# Shaping a minibinder against lactoylglutathione lyase

A surface that mixes aromatic rings with charged side chains asks two things of a binder: cover the rings with nonpolar atoms, and leave the charges either solvated or paired. The site here, formed mostly by helices and loops of lactoylglutathione lyase from Periweissella, is such a surface.

Target sequence, possibly one domain of the enzyme: MKPKTISTHTIPVKNAAREFRFFHEVFDIPVVEHENFEHLILQQERLVLDENAEPTELTLTVKDHQAELANHLASYYVTQVGEPVEEGQKVVFTIKDFEDNTIKIIANK

Starting binder, 65 residues in three helices: MSKEEFIELNLNSASWLDEKSKRKLVVIMELQWDRLEKEAKENGKEVSEEDIKEMEKVVDKVANQ

This is the structural model for those sequences.
């Protein structure tokens, strides 16, 4: 369930290792080793886990359809905020990560 | 019991899982523990033994799916 896009490559964190595991496992974002450090790469850029940023809203787009995404999020026991909202040919899921960031996921109907 | 102790015990109890499944289980355990810990703190309490038993049911369900 790898995202196609992310609204910003900066992810606010207090515990970077925990949030790294969340994005790697829940969103299937590949890990790339560079100079003895592991990085998450999306859209050919590194996700920056920023310990100095405040919780914010992130938007992801995915190729998955609503039922696939719903099942995936439920299988990880991810906290969902409200019900998915239909917007034209898309559906928007709202979740919380470990860091109290609000993550909107735009999927296909 | 601490979050780290909980995770270690349940991973050891699920030793037959492959590495991918173990990583998934860790994320789930962290999500569950951190949610319960937040709720407990909001009520001026610690994570209870009853909360831990409920969380272990989720862990067992995931490990056996």
């Amino acid at each position: 369930m790898k995202p196609k896009t992310i609204s910003t490559h900066t992810i606010p964190v207090k515990n970077a290792a925990r949030e790294f595991r969340f994005f790697h496992e829940v969103f299937d974002i590949p890990v790339v080793e560079h100079e003895n450090f592991e990085h998450l790469i999306l859209q050919q850029e590194r996700l920056v886990l920023d310990e100095n940023a405040e919780p914010t809203e992130l938007t992801l787009t995915v190729k998955d359809h609503q039922a696939e995404l719903a099942n995936h999020l439920a299988s990880y026991y991810v906290t969902q905020v409200g019900e998915p909202v239909e917007e034209g040919q898309k559906v928007v899921f709202t979740i919380k990560d470990f860091e109290d960031n609000t993550i909107k996921i735009i999927a296909n109907k | 019991m601490s979050k780290e102790e909980f995770i270690e015990l349940n991973l050891n109890s699920a030793s037959w899982l492959d590495e991918k499944s173990k990583r998934k289980l860790v994320v789930i355990m962290e999500l569950q523990w951190d949610r319960l810990e937040k709720e407990a703190k909001e009520n001026g309490k610690e994570v209870s033994e009853e909360d831990i038993k409920e969380m272990e049911k989720v862990v067992d369900k995931v490990a056996n799916q």

All structures and interface effects described here are computational predictions, not measurements. Each candidate is made from the best design so far, the reference, and compared with it. Substitutions always refer to the binder.

## 1. K24R/I28A

The pair gives a large predicted loss. In the reference, these helix 2 residues lie against the target, K24 on S75 and Y76, and I28 on Y76 and Y77. The candidate cannot be placed reliably. Alanine probably leaves the tyrosines uncovered, though arginine may share the blame.

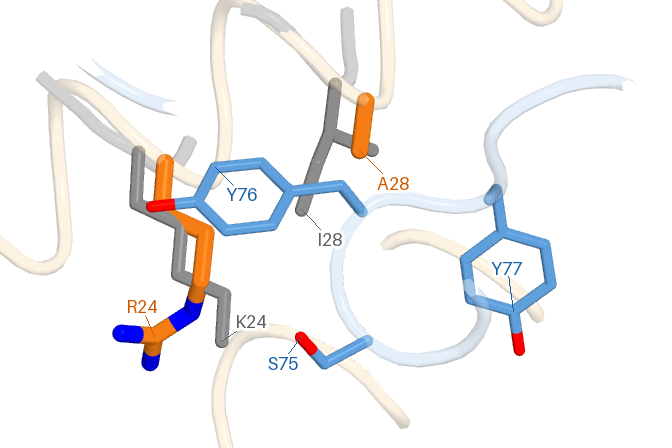
K24R/I28A beside target S75, Y76 and Y77, with old side chains gray, new ones orange and target residues blue. Here and below, any dashes link polar atoms that lie close in one sampled model; some don't hold up in repeat predictions, and the text doesn't count them.

## 2. K38R

This helix 2 substitution is a predicted loss. The lysine only grazes target D100, and the arginine finds no lasting partner despite its longer reach. Binder Q32 gains a hydrogen bond to the backbone of target Y77, so the contacts do not readily explain the result.

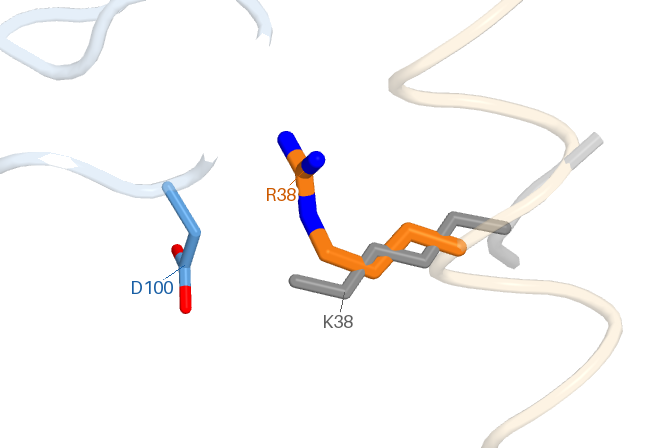
K38R near target D100.

## 3. L31E/D34W/V58A

A large loss is predicted, with no dependable binding geometry. On helix 2, L31 normally sits among target F22, V78 and F98, while D34 pairs with target R18. On helix 3, V58 rests against target Y77. A carboxylate in a nonpolar patch, a missing salt bridge and a shortened side chain are all plausible causes.

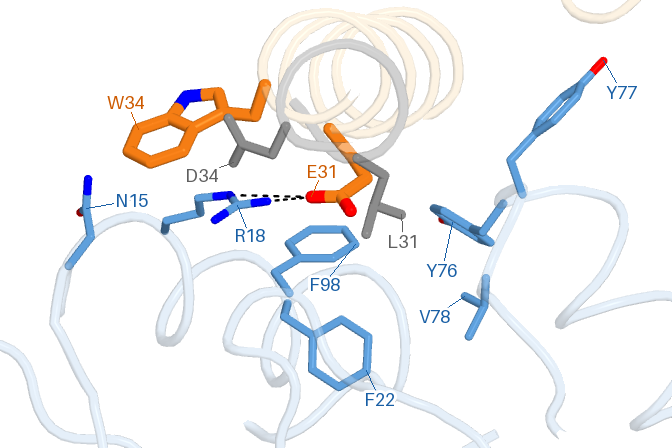
L31E/D34W with target N15, R18, F22, Y76, Y77, V78 and F98.

## 4. R23N/K24T

Together these produce a large predicted loss and an uncertain pose. R23, on helix 2, lies along target E25 and forms a salt bridge with it, while K24 covers target S75 and Y76. The short, neutral replacements probably supply neither the reach nor the charge.

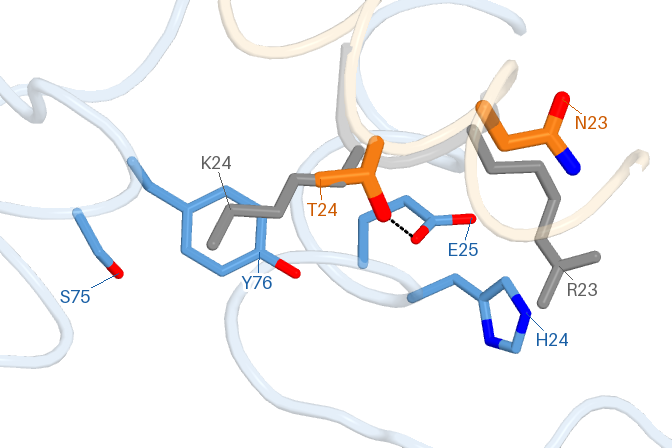
R23N/K24T beside target H24, E25, S75 and Y76.

## 5. D34E/K38A

The result is a predicted loss. Glutamate keeps the salt bridge to target R18, and alanine gives up only the lysine's glancing contact with target D100. So small a change in contacts leaves the cause unclear.

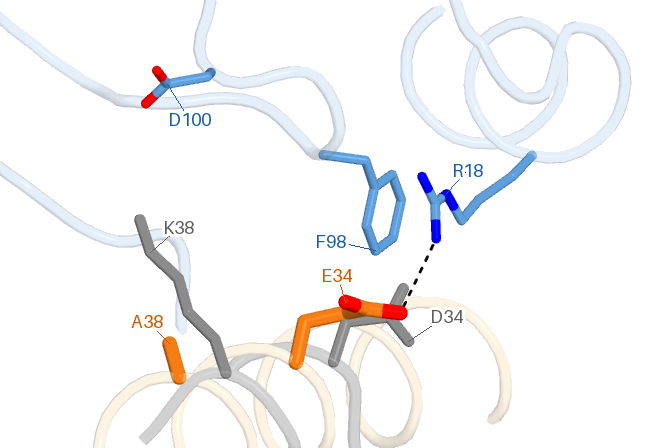
D34E/K38A with target R18, F98 and D100.

## 6. K24N/K61E

This candidate suffers a large predicted loss and has no trustworthy pose. Asparagine lacks the long aliphatic stem that K24 can lay against target Y76. K61, on helix 3, merely brushes target Y77, which makes position 24 the likelier cause, although the charge reversal could matter too.

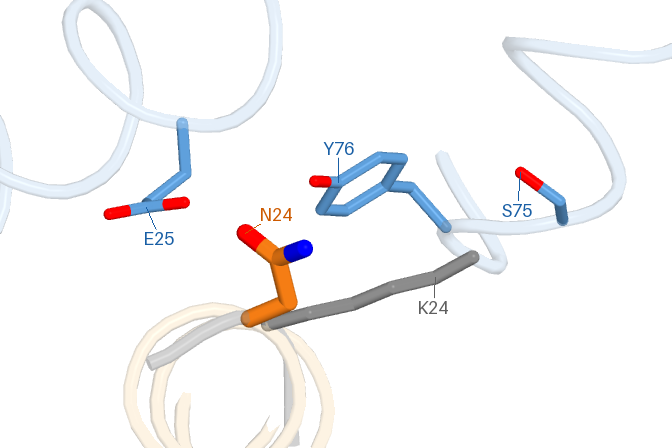
K24N, laid onto the earlier design's pose, with target E25, S75 and Y76.

## 7. K24W/L31M

The predicted loss is large, and the binder's position becomes uncertain. Tryptophan puts a rigid ring where lysine fits against target S75 and Y76. Methionine replaces the branched leucine that meets target F22, V78 and F98. Both are hydrophobic, suggesting that nonpolar character alone is not enough.

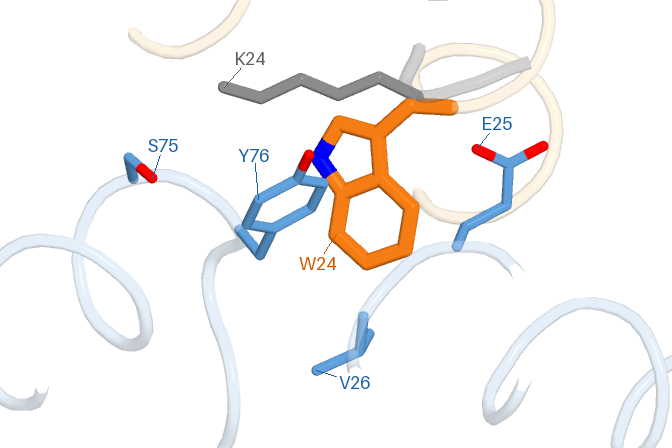
K24W with target E25, V26, S75 and Y76.

## 8. L31F/A40F/V58L

These substitutions yield a predicted loss. F31 keeps the leucine's partners and also reaches target D97, L58 still meets target Y77, and helix 2 position 40 stays off the interface. Binder V27 and E30 even pick up target Y76 and R18, respectively. More contact evidently need not mean a better fit, though the source of the penalty is unclear.

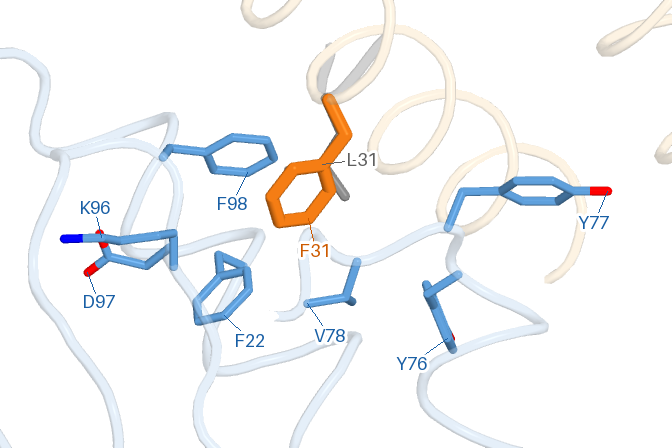
L31F among target F22, Y76, Y77, V78, K96, D97 and F98.

## 9. L9K/V58I

This pair brings a predicted gain and becomes the reference. Position 9, on helix 1, has no persistent target contact with either residue. I58 meets target Y77 as valine did, and its extra carbon may cover the ring better while preserving beta branching. An indirect contribution from K9 remains possible.

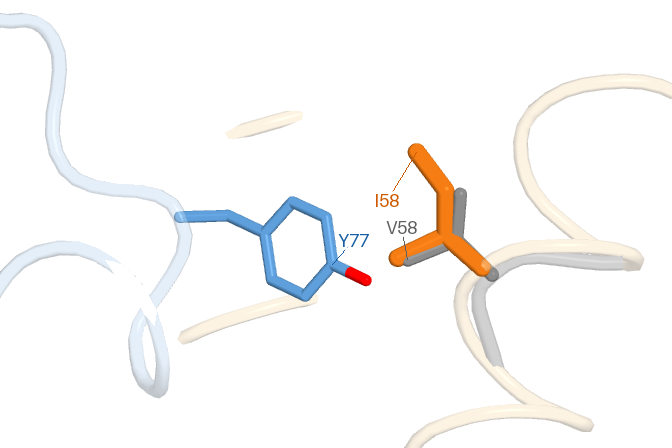
V58I against target Y77.

## 10. I28T/D34G/I58R

The outcome is a large predicted loss, without a reliable pose. Both isoleucines that meet target Y77 become polar, and glycine removes the salt bridge to target R18. Glycine may also destabilize helix 2. Any of these effects could be responsible.

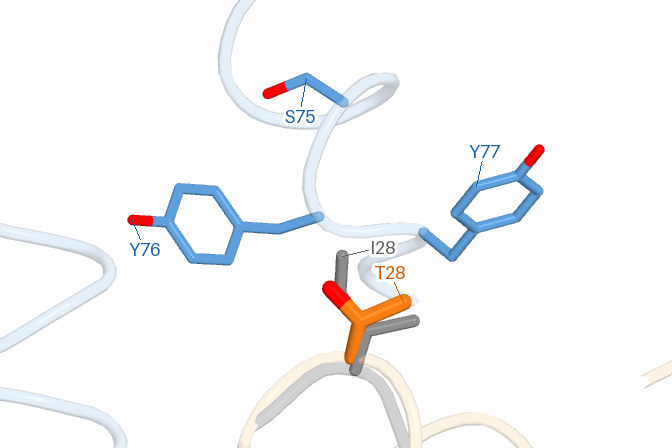
I28T beside target S75, Y76 and Y77.

## 11. K38R/K53E

A loss is predicted. As in candidate 2, arginine fails to turn the lysine's slight contact with target D100 into a stable interaction. Position 53, on helix 3, does not engage the target with either charge, so the contacts offer little explanation.

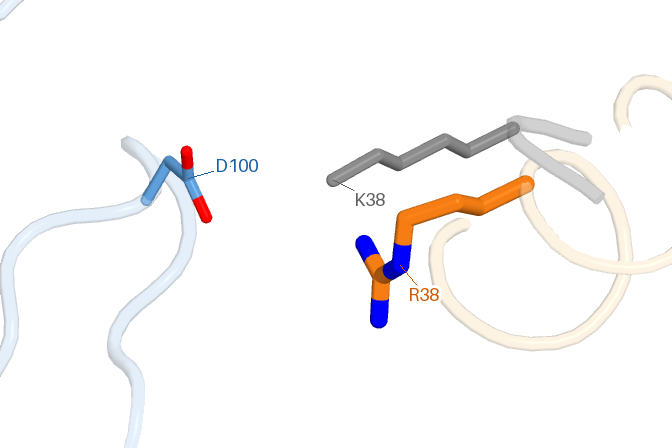
K38R near target D100.

## 12. I28V/E30Y/K61F

The combination incurs a large predicted loss and cannot be positioned with confidence. E30, on helix 2, pairs with target R21 and lies against target F98, and tyrosine cannot supply its charge. Valine offers target Y76 and Y77 less surface, while phenylalanine adds bulk at the fringe of Y77. Their effects cannot be separated.

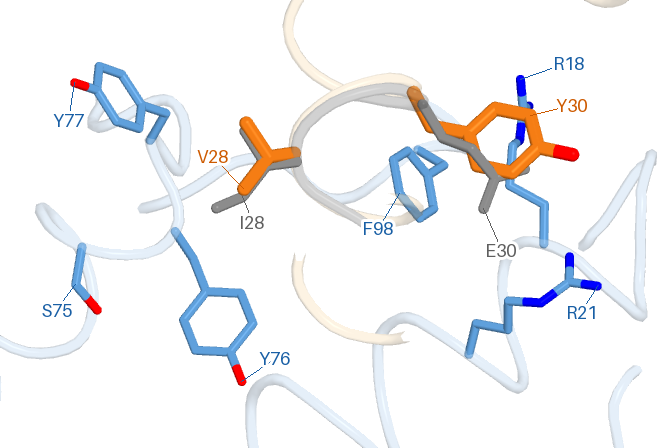
I28V/E30Y with target R18, R21, S75, Y76, Y77 and F98.

## 13. I28Y/I58V/K61F

Here too the predicted loss is large and the pose unresolved. All three positions border target Y77. Valine at 58 was tolerated in the starting design, so suspicion falls on the new rings at 28 and 61, which may crowd the target's tyrosines.

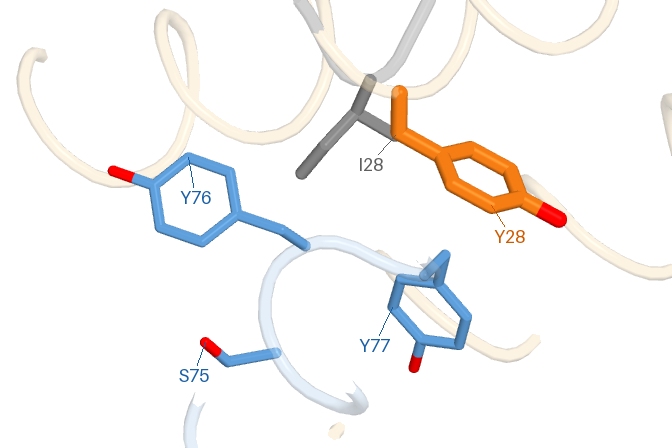
I28Y beside target S75, Y76 and Y77.

## 14. E4K/K38R

These substitutions amount to a predicted loss. Position 4, on helix 1, makes no sustained target contact before or after, and R38 again fails to engage target D100. Nothing in the contacts clearly accounts for the decline.

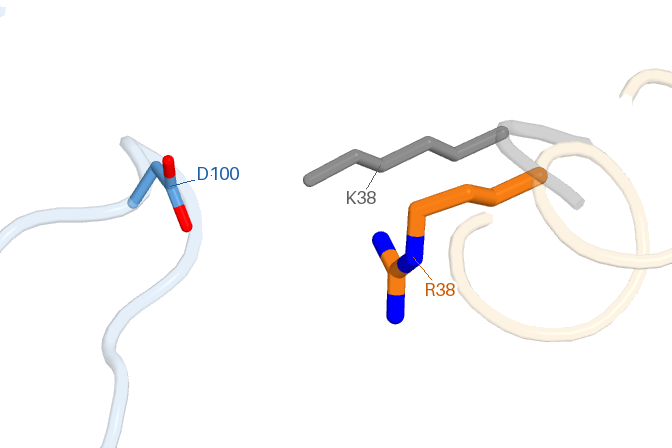
K38R with target D100.

## 15. K24Y/E30R/I58Y

A large predicted loss follows, with no credible pose. In this reference, K24 hydrogen-bonds to target S75 as well as lying against S75 and Y76. Rings at 24 and 58 may fit poorly against the target's tyrosines, and R30 would put a positive charge beside target R21, where glutamate made a salt bridge.

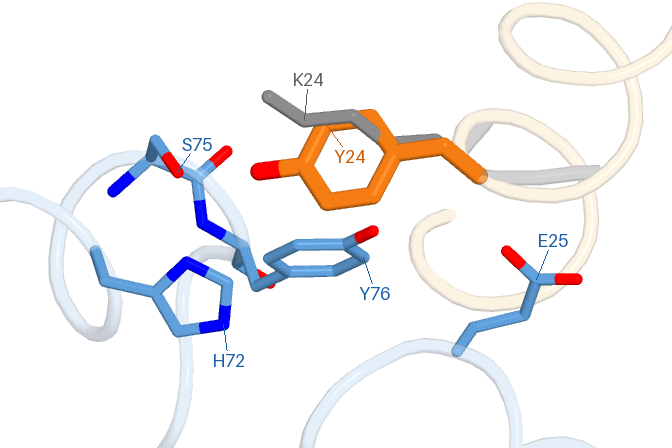
K24Y, laid onto the earlier design's pose, with target E25, H72, S75 and Y76.

## 16. K20H/V27Y/D34E

This helix 2 trio gives a large predicted loss. Y27 keeps the valine's contacts with target R21 and E25 and adds V26 and Y76. Position 20 trades faint contact with target E25 and D28 for faint contact with Y76, and E34 only skims target R18. Meanwhile, binder E30 loses target F98, L31 loses target F22, and K3 moves away from target R18. The bulky tyrosine may be levering the helix out of its seat.

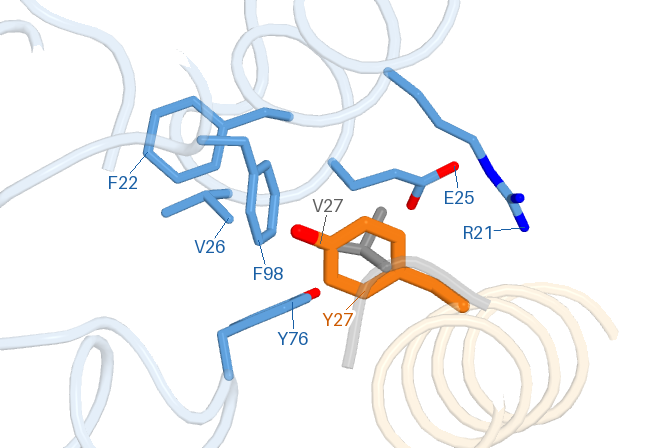
V27Y among target R21, F22, E25, V26, Y76 and F98.

## 17. K3L

The substitution earns a predicted gain and is carried forward. K3, on helix 1, places a positive charge near target R18. Leucine makes no lasting target contact, so relief of that repulsion is the likely benefit. The interface also adjusts: binder D34 now rests against target F98, while L31 loses target V78.

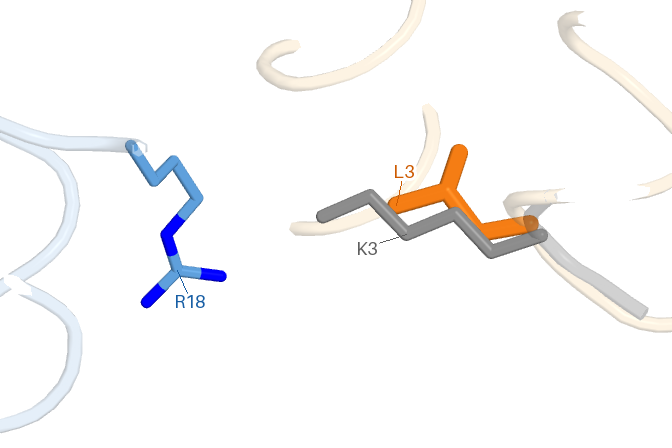
K3L near target R18.

## 18. E4K/L36F/K38R

A gain is predicted, and all three substitutions enter the reference. Where K38 only brushed target D97 and F98, R38 now forms a salt bridge with target D100 and a hydrogen bond to the F98 backbone. Binder D34 gives up its salt bridge to target R18. Neither position 4 nor position 36, on helix 2, engages the target. Candidate 14 also carried E4K/K38R, so L3, F36 or both presumably allow the arginine to settle here.

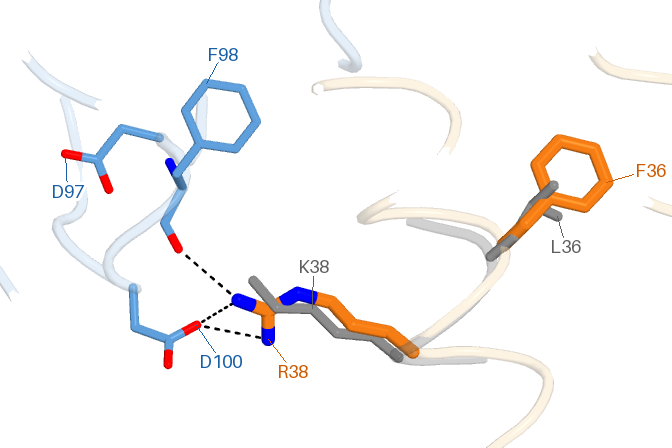
L36F/K38R with target D97, F98 and D100.

## 19. R38Y

The change results in a predicted loss. Tyrosine keeps neither the salt bridge to target D100 nor the hydrogen bond to the F98 backbone. Binder Q32 also loses its hydrogen bond to the backbone of target Y77, and D34 regains target R18 without making up the difference. This single substitution supports a real role for the arginine in this background.

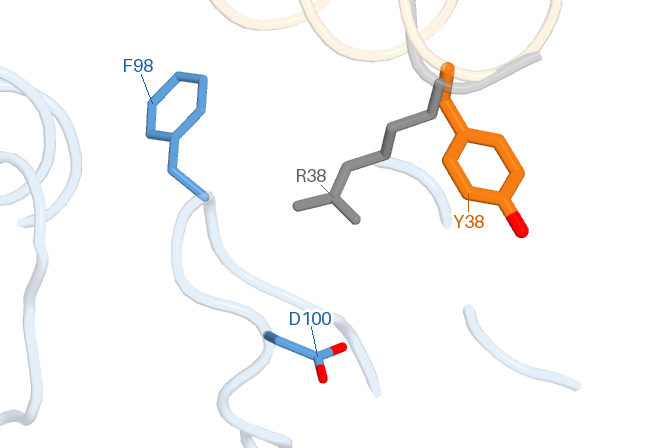
R38Y beside target F98 and D100.

## The best design

Candidate 18 is the best overall. It carries K3L/E4K/L9K/L36F/K38R/V58I, has a confidently modelled interface and shows a large predicted gain over the start.

Final sequence: MSLKEFIEKNLNSASWLDEKSKRKLVVIMELQWDRFEREAKENGKEVSEEDIKEMEKIVDKVANQ

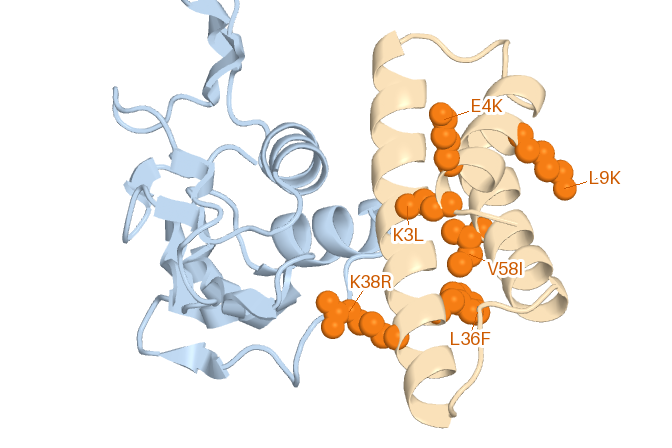
The final complex, with the target pale blue, the binder pale orange and side chains that differ from the start as orange spheres.

## What this target wants

The predictions favor a helix 2 face with medium-sized aliphatic residues at its center: V27 against target R21 and E25, I28 against Y76 and Y77, and L31 against F22 and F98. Binder K24 lies along target Y76, while I58 and V62 on helix 3 cover target Y77. Every candidate altering position 24 or 28 shows a large predicted loss, though always alongside other substitutions.

Around this center, the predictions favor complementary charge: binder R23 with target E25, E30 with R21, and R38 with D100. Binder R38 and Q32 also hydrogen-bond to the target backbone at F98 and Y77, respectively. The arginine at 38 depends on its context, and the salt bridge from binder D34 to target R18 appears expendable once R38 is engaged.

The predictions disfavor positive charge at binder position 3, near target R18. With less certainty, because the substitutions came in groups, they also argue against shrinking the central side chains, making them polar or replacing them with aromatic rings.